Biochemist: The target is a coiled coil domain-containing protein from a Gemmatimonadales bacterium: MDEEHRKAYQDRFKARIAEWEAKLEGLSARARRAEADLRIKLQAEESELRKKLDDARARLKELQAASEDGWEDIRTGAEKMWGDLREAWDRTSRKAQGEDDPPTPGSNPGG

The starting antibody Fv is: VH: QVQLQQPGAELVRPGASVKLSCKASGYTDSIYDINWFKQRPDQGLEWIGRIFLGIEIAHYNQKFKDKAILTVDRSSSTAYMQLSSLTSEDSAVYYCTRDKDPLTDPGVLDYWGQGTSVTVSS VL: DVVMTQTPLSLPVSLGDQASISCRSSQTLLNVFGETYLHWYLQKPGQSPKLLIYKVSNRHSGVPDRFSGSGSGTDFTLKISRVEAEDLGVYFCSQGLHLPPTFGGGTKLEIK

Predicted structure:
């Protein structure tokens, strides 16, 4: 990957972090307005996602500081991290919709 | 420019398997999902599954879990879908698509391949 | 699966008419982040679908401003203010929030 493509990758990486920060700020605002039981659930989900976003910020710093020879290895690790964030997002969306636990009596079926 | 290239047509026998390709080009990174859809005449689009190209994790529609296998070749940026035990019900156009941004806007399908027309006939 | 119901199934128009297509989902499409994952596509004859509008009302790059989307909850509308010949084809709504992602059955926009 040449220098132009490396910069575009870093710029897209930075834009993704900013997008996720905005999503999490929205979630945080909703949690503050929620009733106590829902607020605890939303805050736990927010905390997990913020840890993953902190990892993303750390990876961006590594990409920005990397030599040309080391850049590709850091990029490979960053792609795995983004995949992990995607899966965490899918789990969070399913929990919020009530789709996570199939055999709980009386659970919300419409999730 | 992002492009997803699929072969135009496949003619196959009942009971056989076929492996459809979807070659991605024009990306500045390799972080994306490739989704696969089936469209029969007079019917809507059915989601078969998706595969995350970066770490090769696949998710399937339960309806297709015994019909389709999704794989990737990261070195060529090519996703594959193998369809098995073909019947006339599998005759359709199959599309590969990607999300606009699979990490921030999943399910917003901004690039579509041209589709592969699969015909299952004796 | 989330069922996406479109009406009408066929919409005959004269060029220059306003067109309106309705889409209902069997479940809310609002996610935990406050975003609504309802999208619109156009499939012209012999072509693959193309994205028109994402997340209810955002036009995709290159889509003319005569296309607009609106709605909330489970009820959504696509409007075309002045139908042109290149707008003819089958329109699909889709939801991208719930697995599996699902599409409506389509609305064929055609000349009277």
């Amino acid at each position: 990957m040449d220098e132009e493509h490396r910069k575009a990758y870093q710029d897209r990486f930075k834009a993704r972090i900013a997008e996720w920060e905005a999503k999490l700020e929205g979630l945080s605002a909703r949690a503050r307005r929620a009733e106590a039981d829902l607020r605890i659930k939303l805050q736990a989900e927010e905390s997990e996602l913020r840890k993953k976003l902190d990892d993303a910020r750390a990876r961006l710093k590594e990409l920005q500081a990397a030599s040309e020879d080391g850049w590709e290895d850091i990029r490979t690790g960053a792609e795995k991290m983004w995949g992990d964030l995607r899966e965490a997002w899918d789990r969070t969306s399913r929990k919020a919709q009530g789709e996570d636990d199939p055999p709980t009596p009386g659970s919300n079926p419409g999730g | 420019q992002v492009q997803l290239q699929q072969p135009g047509a496949e003619l196959v026998r009942p009971g056989a398997s076929v492996k459809l390709s979807c070659k991605a080009s024009g990306y500045t990174d390799s972080i994306y999902d490739i989704n696969w859809f089936k469209q029969r005449p007079d019917q809507g689009l059915e989601w078969i599954g998706r595969i995350f190209l970066g770490i090769e994790i696949a998710h399937y529609n339960q309806k297709f879990k015994d019909k389709a296998i999704l794989t990737v070749d990261r070195s060529s940026s090519t996703a594959y879908m193998q369809l098995s035990s073909l019947t006339s019900e599998d005759s359709a156009v199959y599309y590969c698509t990607r999300d606009k941004d699979p990490l921030t806007d999943p399910g917003v399908l901004d690039y579509w391949g041209q589709g592969t027309s699969v015909t299952v006939s004796s | 699966d989330v069922v996406m119901t479109q009406t009408p199934l066929s919409l005959p128009v004269s060029l220059g008419d306003q067109a309106s297509i309705s889409c209902r989902s069997s479940q809310t499409l609002l996610n935990v982040f406050g975003e609504t994952y309802l999208h619109w596509y156009l499939q012209k004859p012999g072509q693959s679908p193309k994205l028109l509008i994402y997340k209810v009302s955002n036009r995709h790059s290159g889509v003319p401003d005569r296309f607009s989307g609106s709605g909330s909850g489970t009820d959504f509308t696509l409007k075309i203010s002045r139908v042109e010949a290149e707008d003819l084809g089958v329109y699909f709504c889709s939801q991208g929030l719930h697995l599996p992602p699902t599409f409506g059955g389509g609305t064929k926009l055609e000349i009277k």

How does it sit?

Structural biologist: All structures and outcomes here come from computer prediction, not experiment. Numbering is sequential along each chain; HC and LC mark the antibody's heavy and light chains, and unmarked residues are the target's. The Fv lies against helices, with HC carboxylates meeting Arg12, Arg16 and Arg86, and LC Phe33 nestling among Trp20, Leu27 and Trp89. Each variant is compared with its parent, the best design so far.

Biochemist: What does phenylalanine in place of HC Ile31 do?

Structural biologist: The isoleucine touches Tyr9, Arg16, Glu79 and Trp82. Predicted affinity increases, making this the parent. Phenylalanine keeps the Glu79 and Trp82 contacts and adds a backbone hydrogen bond with Arg16. A flat ring may fit this surface better.

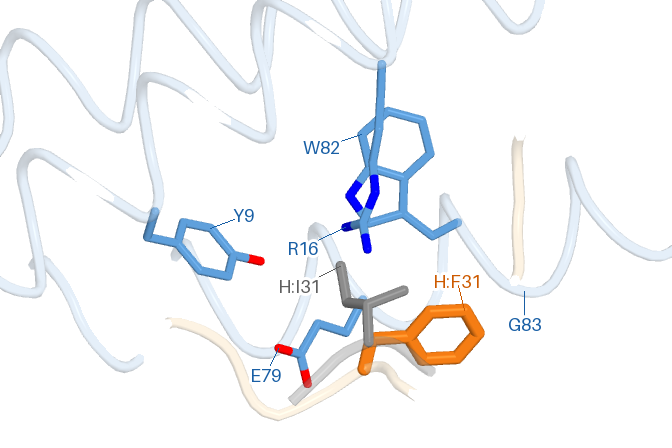
Phenylalanine (orange) in place of HC Ile31 (gray), with target Arg16, Glu79 and Trp82 in blue. Only one of the repeated predictions is pictured each time, with dashes for its possible hydrogen bonds; the text goes by what most predictions agree on, which may be fewer bonds.

Biochemist: And tyrosine in place of LC Gly96?

Structural biologist: The glycine makes no stable contact. The replacement is predicted to be neutral, so the parent stays. Tyrosine finds no lasting partner either.

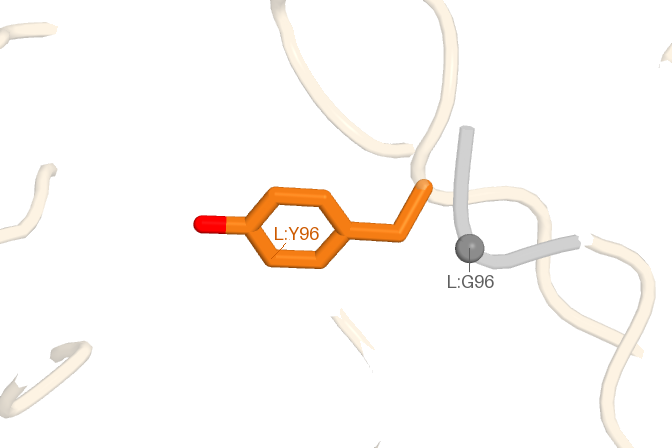
Tyrosine in place of LC Gly96, with no target residue close enough to draw.

Biochemist: What about serine in place of LC Thr28, glycine of LC Asn31, valine of LC Phe33 and aspartate of LC Glu35?

Structural biologist: Respectively, these graze Gln97, form a backbone hydrogen bond with Arg30, fill the Trp20 and Trp89 patch, and pair with Lys23. Predicted affinity decreases sharply, with no reliable pose. Shrinking the ring may cost hydrophobic packing, but no replacement is isolated.

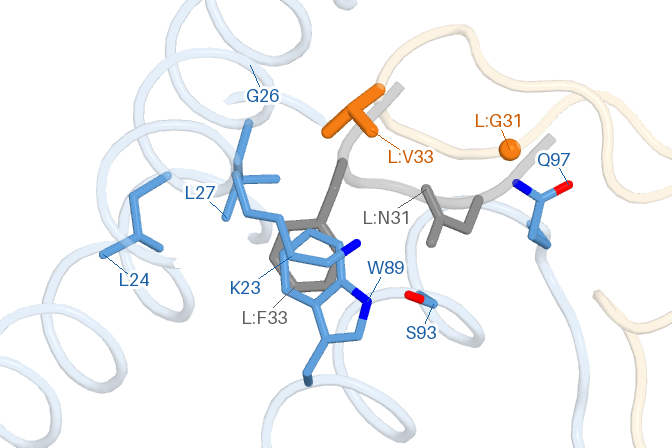
Valine in place of LC Phe33 and glycine of LC Asn31, with Lys23, Leu27 and Trp89.

Biochemist: Tyrosine in place of HC Phe52, with lysine in place of LC Val32?

Structural biologist: The phenylalanine rests on Arg86, the valine on Thr92 and Ala96. The pair is predicted to be strongly deleterious, and placement becomes uncertain. Lysine might be repelled by nearby Arg30 and Lys95, though tyrosine could also contribute.

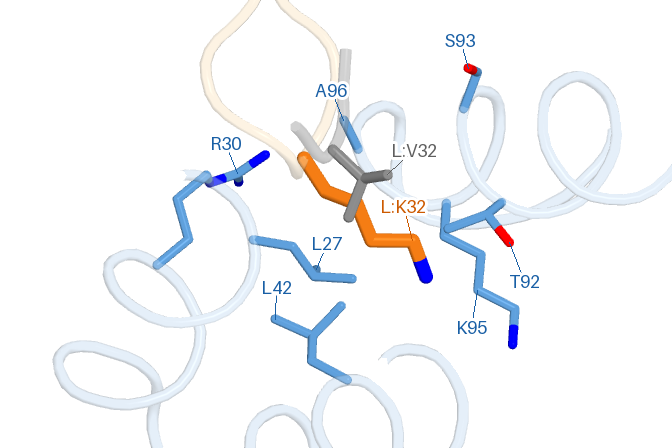
Lysine in place of LC Val32, overlaid on the parent's pose, with Arg30, Thr92, Lys95 and Ala96.

Biochemist: How about threonine in place of HC Ser30 and aspartate in place of LC Asn31?

Structural biologist: The serine hydrogen-bonds to Arg75 and Glu79; the asparagine has its backbone bond with Arg30. Predicted affinity decreases steeply, leaving no trustworthy pose. Aspartate may bring charge where a neutral amide fits, but either replacement could be responsible.

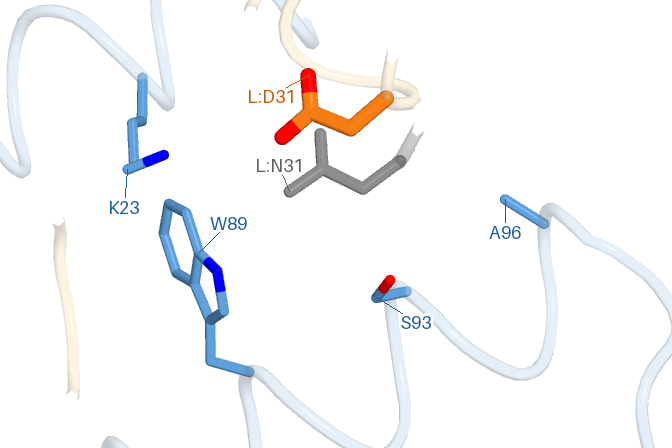
Aspartate in place of LC Asn31, with Lys23, Trp89 and Ser93.

Biochemist: Take tyrosine in place of HC Asp29, aspartate of HC Thr104, valine of HC Pro106 and phenylalanine of LC Leu97.

Structural biologist: HC Asp29 pairs with Arg12 and Arg16, HC Thr104 touches Arg16, Glu19 and Lys23, and the other two lean on Trp89. This set is predicted to be highly deleterious, with no dependable pose. Lost salt bridges and a new acid beside Glu19 are plausible causes.

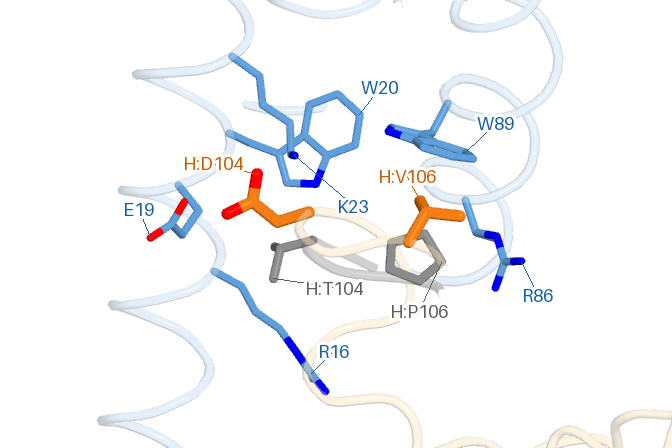
Aspartate in place of HC Thr104 and valine of HC Pro106, overlaid on the parent's pose, with Glu19, Lys23 and Trp89.

Biochemist: Isoleucine in place of HC Leu103, plus serine in place of LC Tyr37?

Structural biologist: The leucine contacts Arg16, Trp20, Trp82 and Arg86; the tyrosine, Trp89. Predicted affinity holds steady, and the parent remains. In a shifted pose, serine loses Trp89 while isoleucine reaches it and Leu85, perhaps compensating.

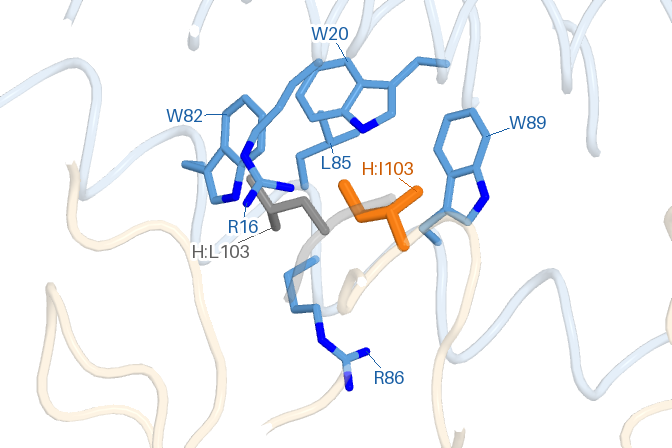
Isoleucine in place of HC Leu103, with Trp20, Trp82, Leu85 and Trp89.

Biochemist: Suppose isoleucine in place of HC Leu103 comes with threonine in place of HC Ser30, valine of LC Leu30 and tyrosine of LC Gly96?

Structural biologist: The HC residues have the contacts already described; neither LC residue has a firm one. The combination is predicted to be beneficial and becomes the parent. Isoleucine lies against Arg16 and Trp82, threonine against Glu79, and valine brushes Arg30, while tyrosine remains unengaged. These contacts don't explain the gain, though threonine's tolerance here casts suspicion on the earlier LC Asp31.

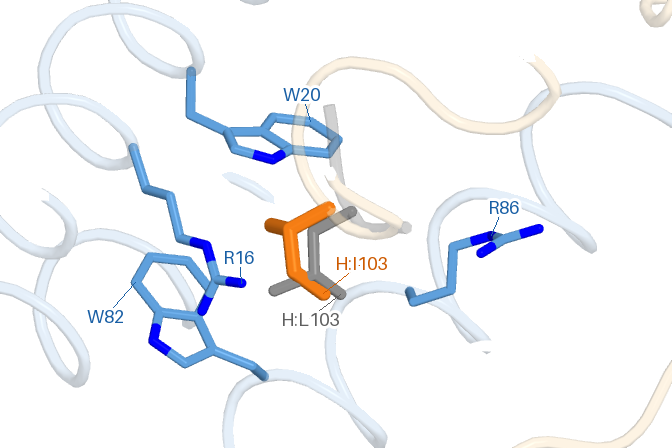
Isoleucine in place of HC Leu103, with Arg16, Trp20 and Trp82.

Biochemist: What of serine in place of HC Asp101, isoleucine of LC Thr28, tyrosine of LC Phe33 and phenylalanine of LC Tyr37?

Structural biologist: HC Asp101 pairs with Arg16, and LC Phe33 occupies its hydrophobic patch; the others make little or no contact. The outcome is predicted to be neutral, so nothing carries forward. The pose moves and serine loses Arg16, but tyrosine meets Leu27, Leu42 and Thr92 and hydrogen-bonds to Glu46, possibly offsetting that.

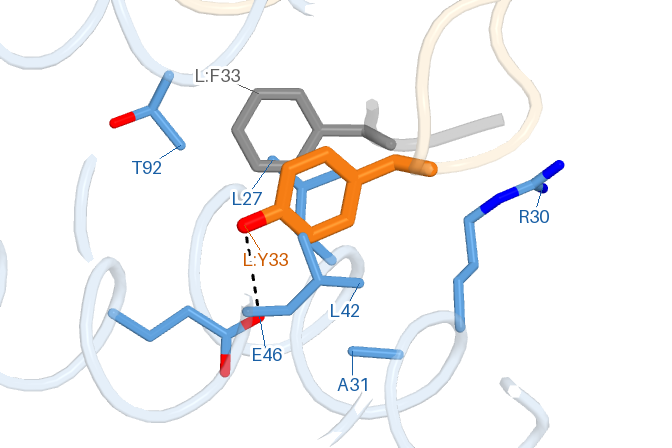
Tyrosine in place of LC Phe33, the old binder overlaid on the new pose, with Leu27, Leu42 and Glu46.

Biochemist: And methionine in place of HC Asp101, alone?

Structural biologist: The aspartate has that Arg16 salt bridge. Predicted affinity decreases. Methionine settles against Glu19, the pose shifts, and HC Ile103 loses its backbone bond with Trp20. Charge pairing probably helps, although the serine variant suggests its loss can be absorbed.

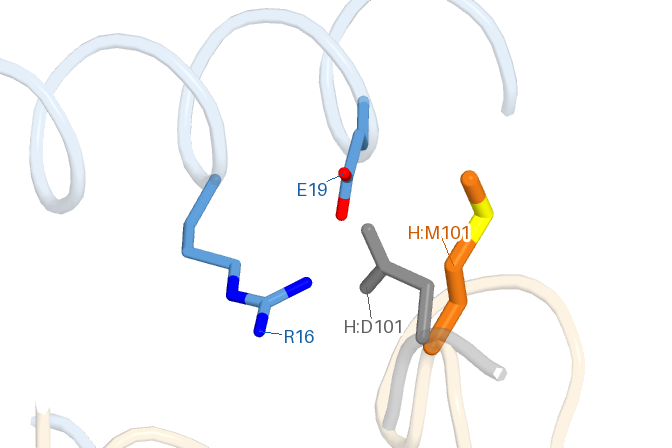
Methionine in place of HC Asp101, the old binder overlaid on the new pose, with Arg16 and Glu19.

Biochemist: Glutamate in place of HC Asp33, with alanine in place of LC Val56?

Structural biologist: The aspartate pairs with Arg86; the valine has no regular partner. Predicted affinity increases, and both enter the parent. Glutamate keeps the salt bridge, perhaps with easier reach, but alanine could matter indirectly despite making no steady contact.

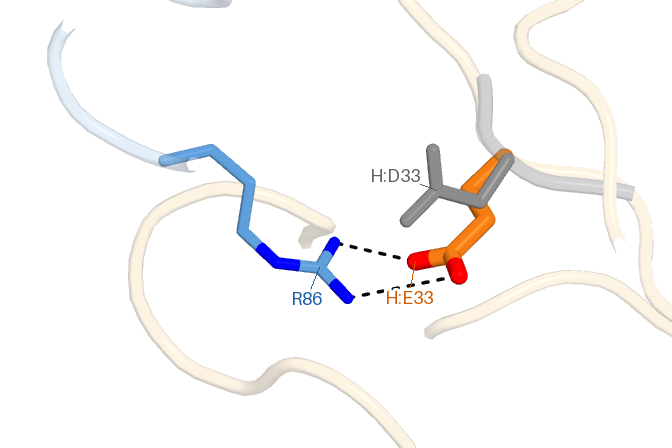
Glutamate in place of HC Asp33, with Arg86.

Biochemist: What happens with tryptophan in place of HC Arg50?

Structural biologist: The arginine pairs with Asp90, despite sitting near Arg86. This replacement is predicted to be severely deleterious, and no convincing pose emerges. A rigid indole cannot make that salt bridge and may crowd the site.

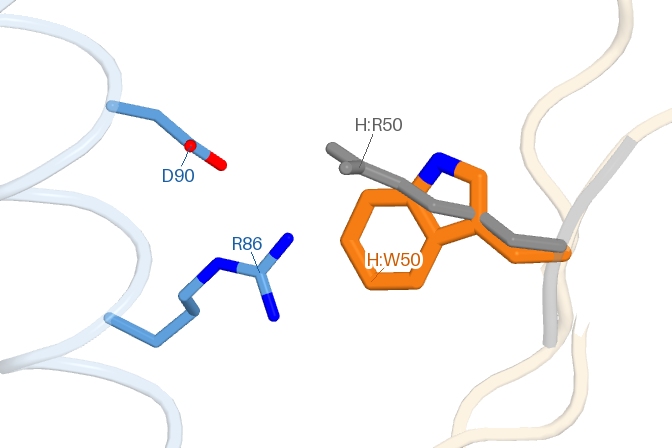
Tryptophan in place of HC Arg50, overlaid on the parent's pose, with Arg86 and Asp90.

Biochemist: Leucine in place of LC Asn31?

Structural biologist: The asparagine now only skims Arg30, Trp89 and Ser93. Predicted affinity decreases dramatically, with the pose unresolved. Such light contacts don't explain it. Since the glycine and aspartate variants also fare badly, asparagine may support the loop's shape.

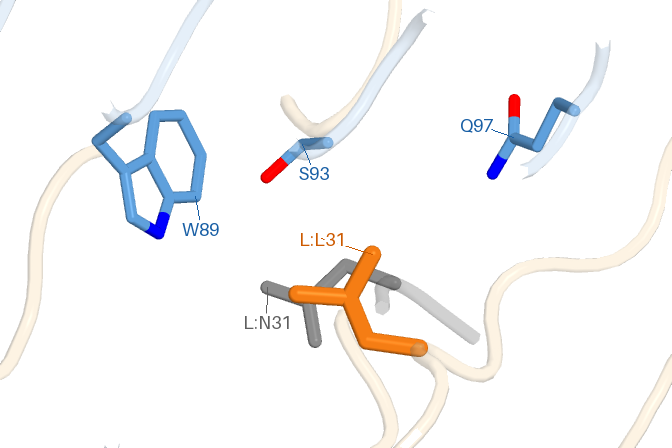
Leucine in place of LC Asn31, overlaid on the parent's pose, with Trp89, Ser93 and Gln97.

Biochemist: Consider asparagine in place of HC Pro102, valine of LC Phe33, tryptophan of LC Glu35 and leucine of LC Tyr96.

Structural biologist: The proline's backbone bonds to Arg86, which the tyrosine grazes; the phenylalanine fills its patch, and the glutamate pairs with Lys23. Together they are predicted to be very deleterious, giving no credible pose. Ring packing and charge pairing probably both suffer, but the causes are inseparable.

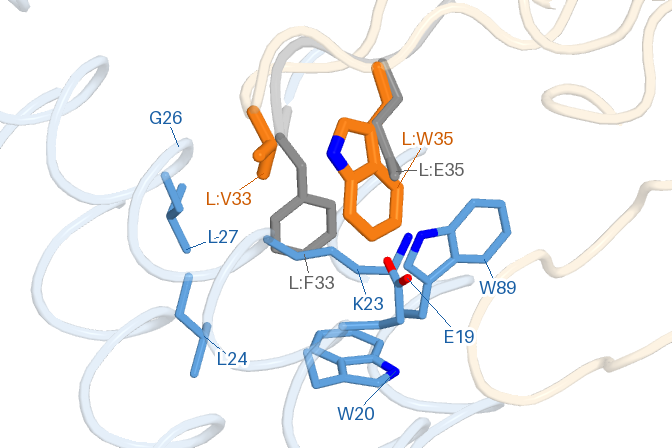
Valine in place of LC Phe33 and tryptophan of LC Glu35, overlaid on the parent's pose, with Trp20, Lys23 and Trp89.

Biochemist: What if tryptophan in place of LC Glu35 accompanies alanine in place of HC Asp99?

Structural biologist: The glutamate pairs with Lys23, while the aspartate hardly reaches Arg86. Predicted affinity decreases greatly. The pose shifts, alanine has no stable contact, and tryptophan lies against Lys23 without balancing its charge. That lost salt bridge is a likely contributor.

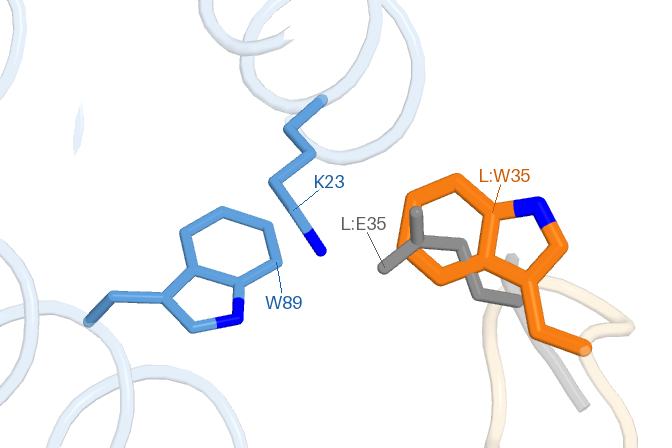
Tryptophan in place of LC Glu35, with Lys23 and Trp89.

Biochemist: Leucine in place of HC Ile103, and lysine in place of LC Tyr96?

Structural biologist: The isoleucine contacts Arg16, Trp20 and Trp82; the tyrosine just brushes Arg86. The pair is predicted to be strongly deleterious. Leucine keeps those contacts, but the pose moves and LC Phe33 loses Leu49. Earlier parents carry leucine, so I suspect the lysine, which finds no partner and may repel Arg86.

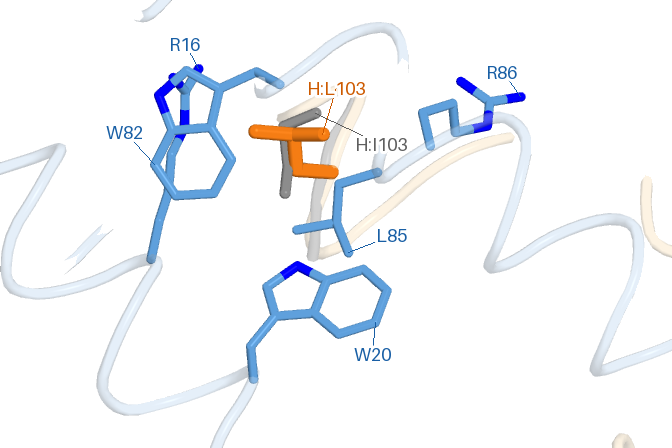
Leucine in place of HC Ile103, with Arg16, Trp20, Trp82 and Arg86.

Biochemist: Serine in place of HC Thr30, with tryptophan in place of HC Phe31?

Structural biologist: The threonine hydrogen-bonds to Arg75, and the phenylalanine covers Glu79, Trp82 and Gly83. Predicted affinity increases, so both are kept. Serine hydrogen-bonds to Glu79, while tryptophan lies over Glu79 and Gly83 and bonds to the Glu79 backbone. Indole offers a donor that phenyl lacks, which may help, though serine could share the credit.

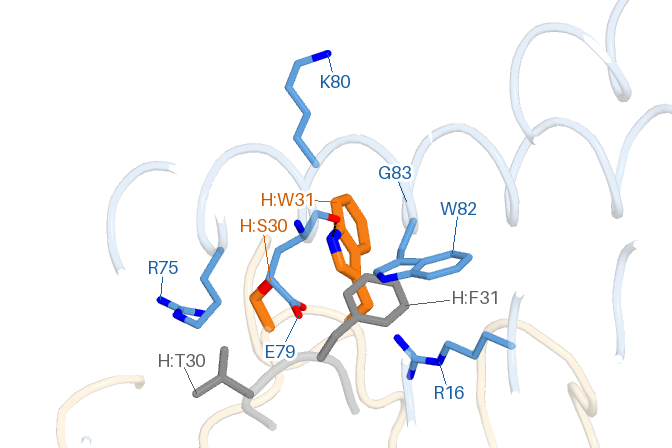
Tryptophan in place of HC Phe31 and serine of HC Thr30, with Arg75, Glu79 and Gly83.

Biochemist: Which design is best overall?

Structural biologist: That one, with a confidently modelled interface and predicted affinity far above the start. It retains HC Trp31, HC Glu33, HC Ile103, LC Val30, LC Ala56 and LC Tyr96: VH: QVQLQQPGAELVRPGASVKLSCKASGYTDSWYEINWFKQRPDQGLEWIGRIFLGIEIAHYNQKFKDKAILTVDRSSSTAYMQLSSLTSEDSAVYYCTRDKDPITDPGVLDYWGQGTSVTVSS VL: DVVMTQTPLSLPVSLGDQASISCRSSQTLVNVFGETYLHWYLQKPGQSPKLLIYKASNRHSGVPDRFSGSGSGTDFTLKISRVEAEDLGVYFCSQYLHLPPTFGGGTKLEIK

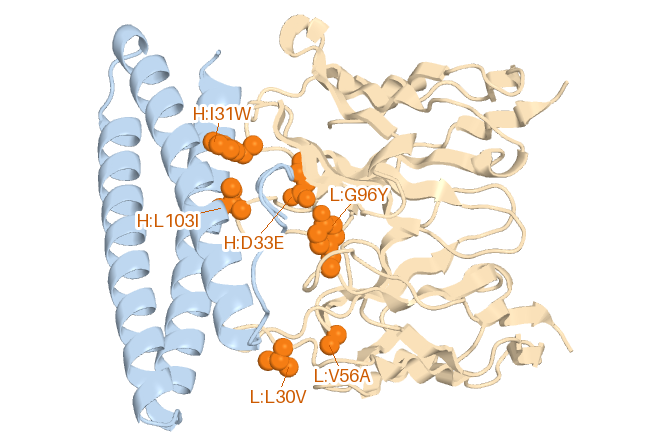
The final complex, target pale blue and binder pale orange, with side chains differing from the start as orange spheres.

Biochemist: So what does this target want?

Structural biologist: The predictions favor carboxylates facing its basic residues: HC Asp29 at Arg12 and Arg16, HC Asp101 at Arg16, HC Glu33 at Arg86 and LC Glu35 at Lys23. They favor aromatics at HC 31, against Glu79 and Gly83, and LC 33, near Trp20, Leu27 and Trp89, plus a branched hydrophobic residue at HC 103 against Trp82. Keep LC Asn31, and HC Arg50, although its Asp90 salt bridge is absent from the final model. Avoid leucine and tryptophan at those respective positions and methionine at HC 101. On evidence from combined replacements only, also avoid valine at LC 33, tryptophan at LC 35, and lysine at LC 32 or LC 96.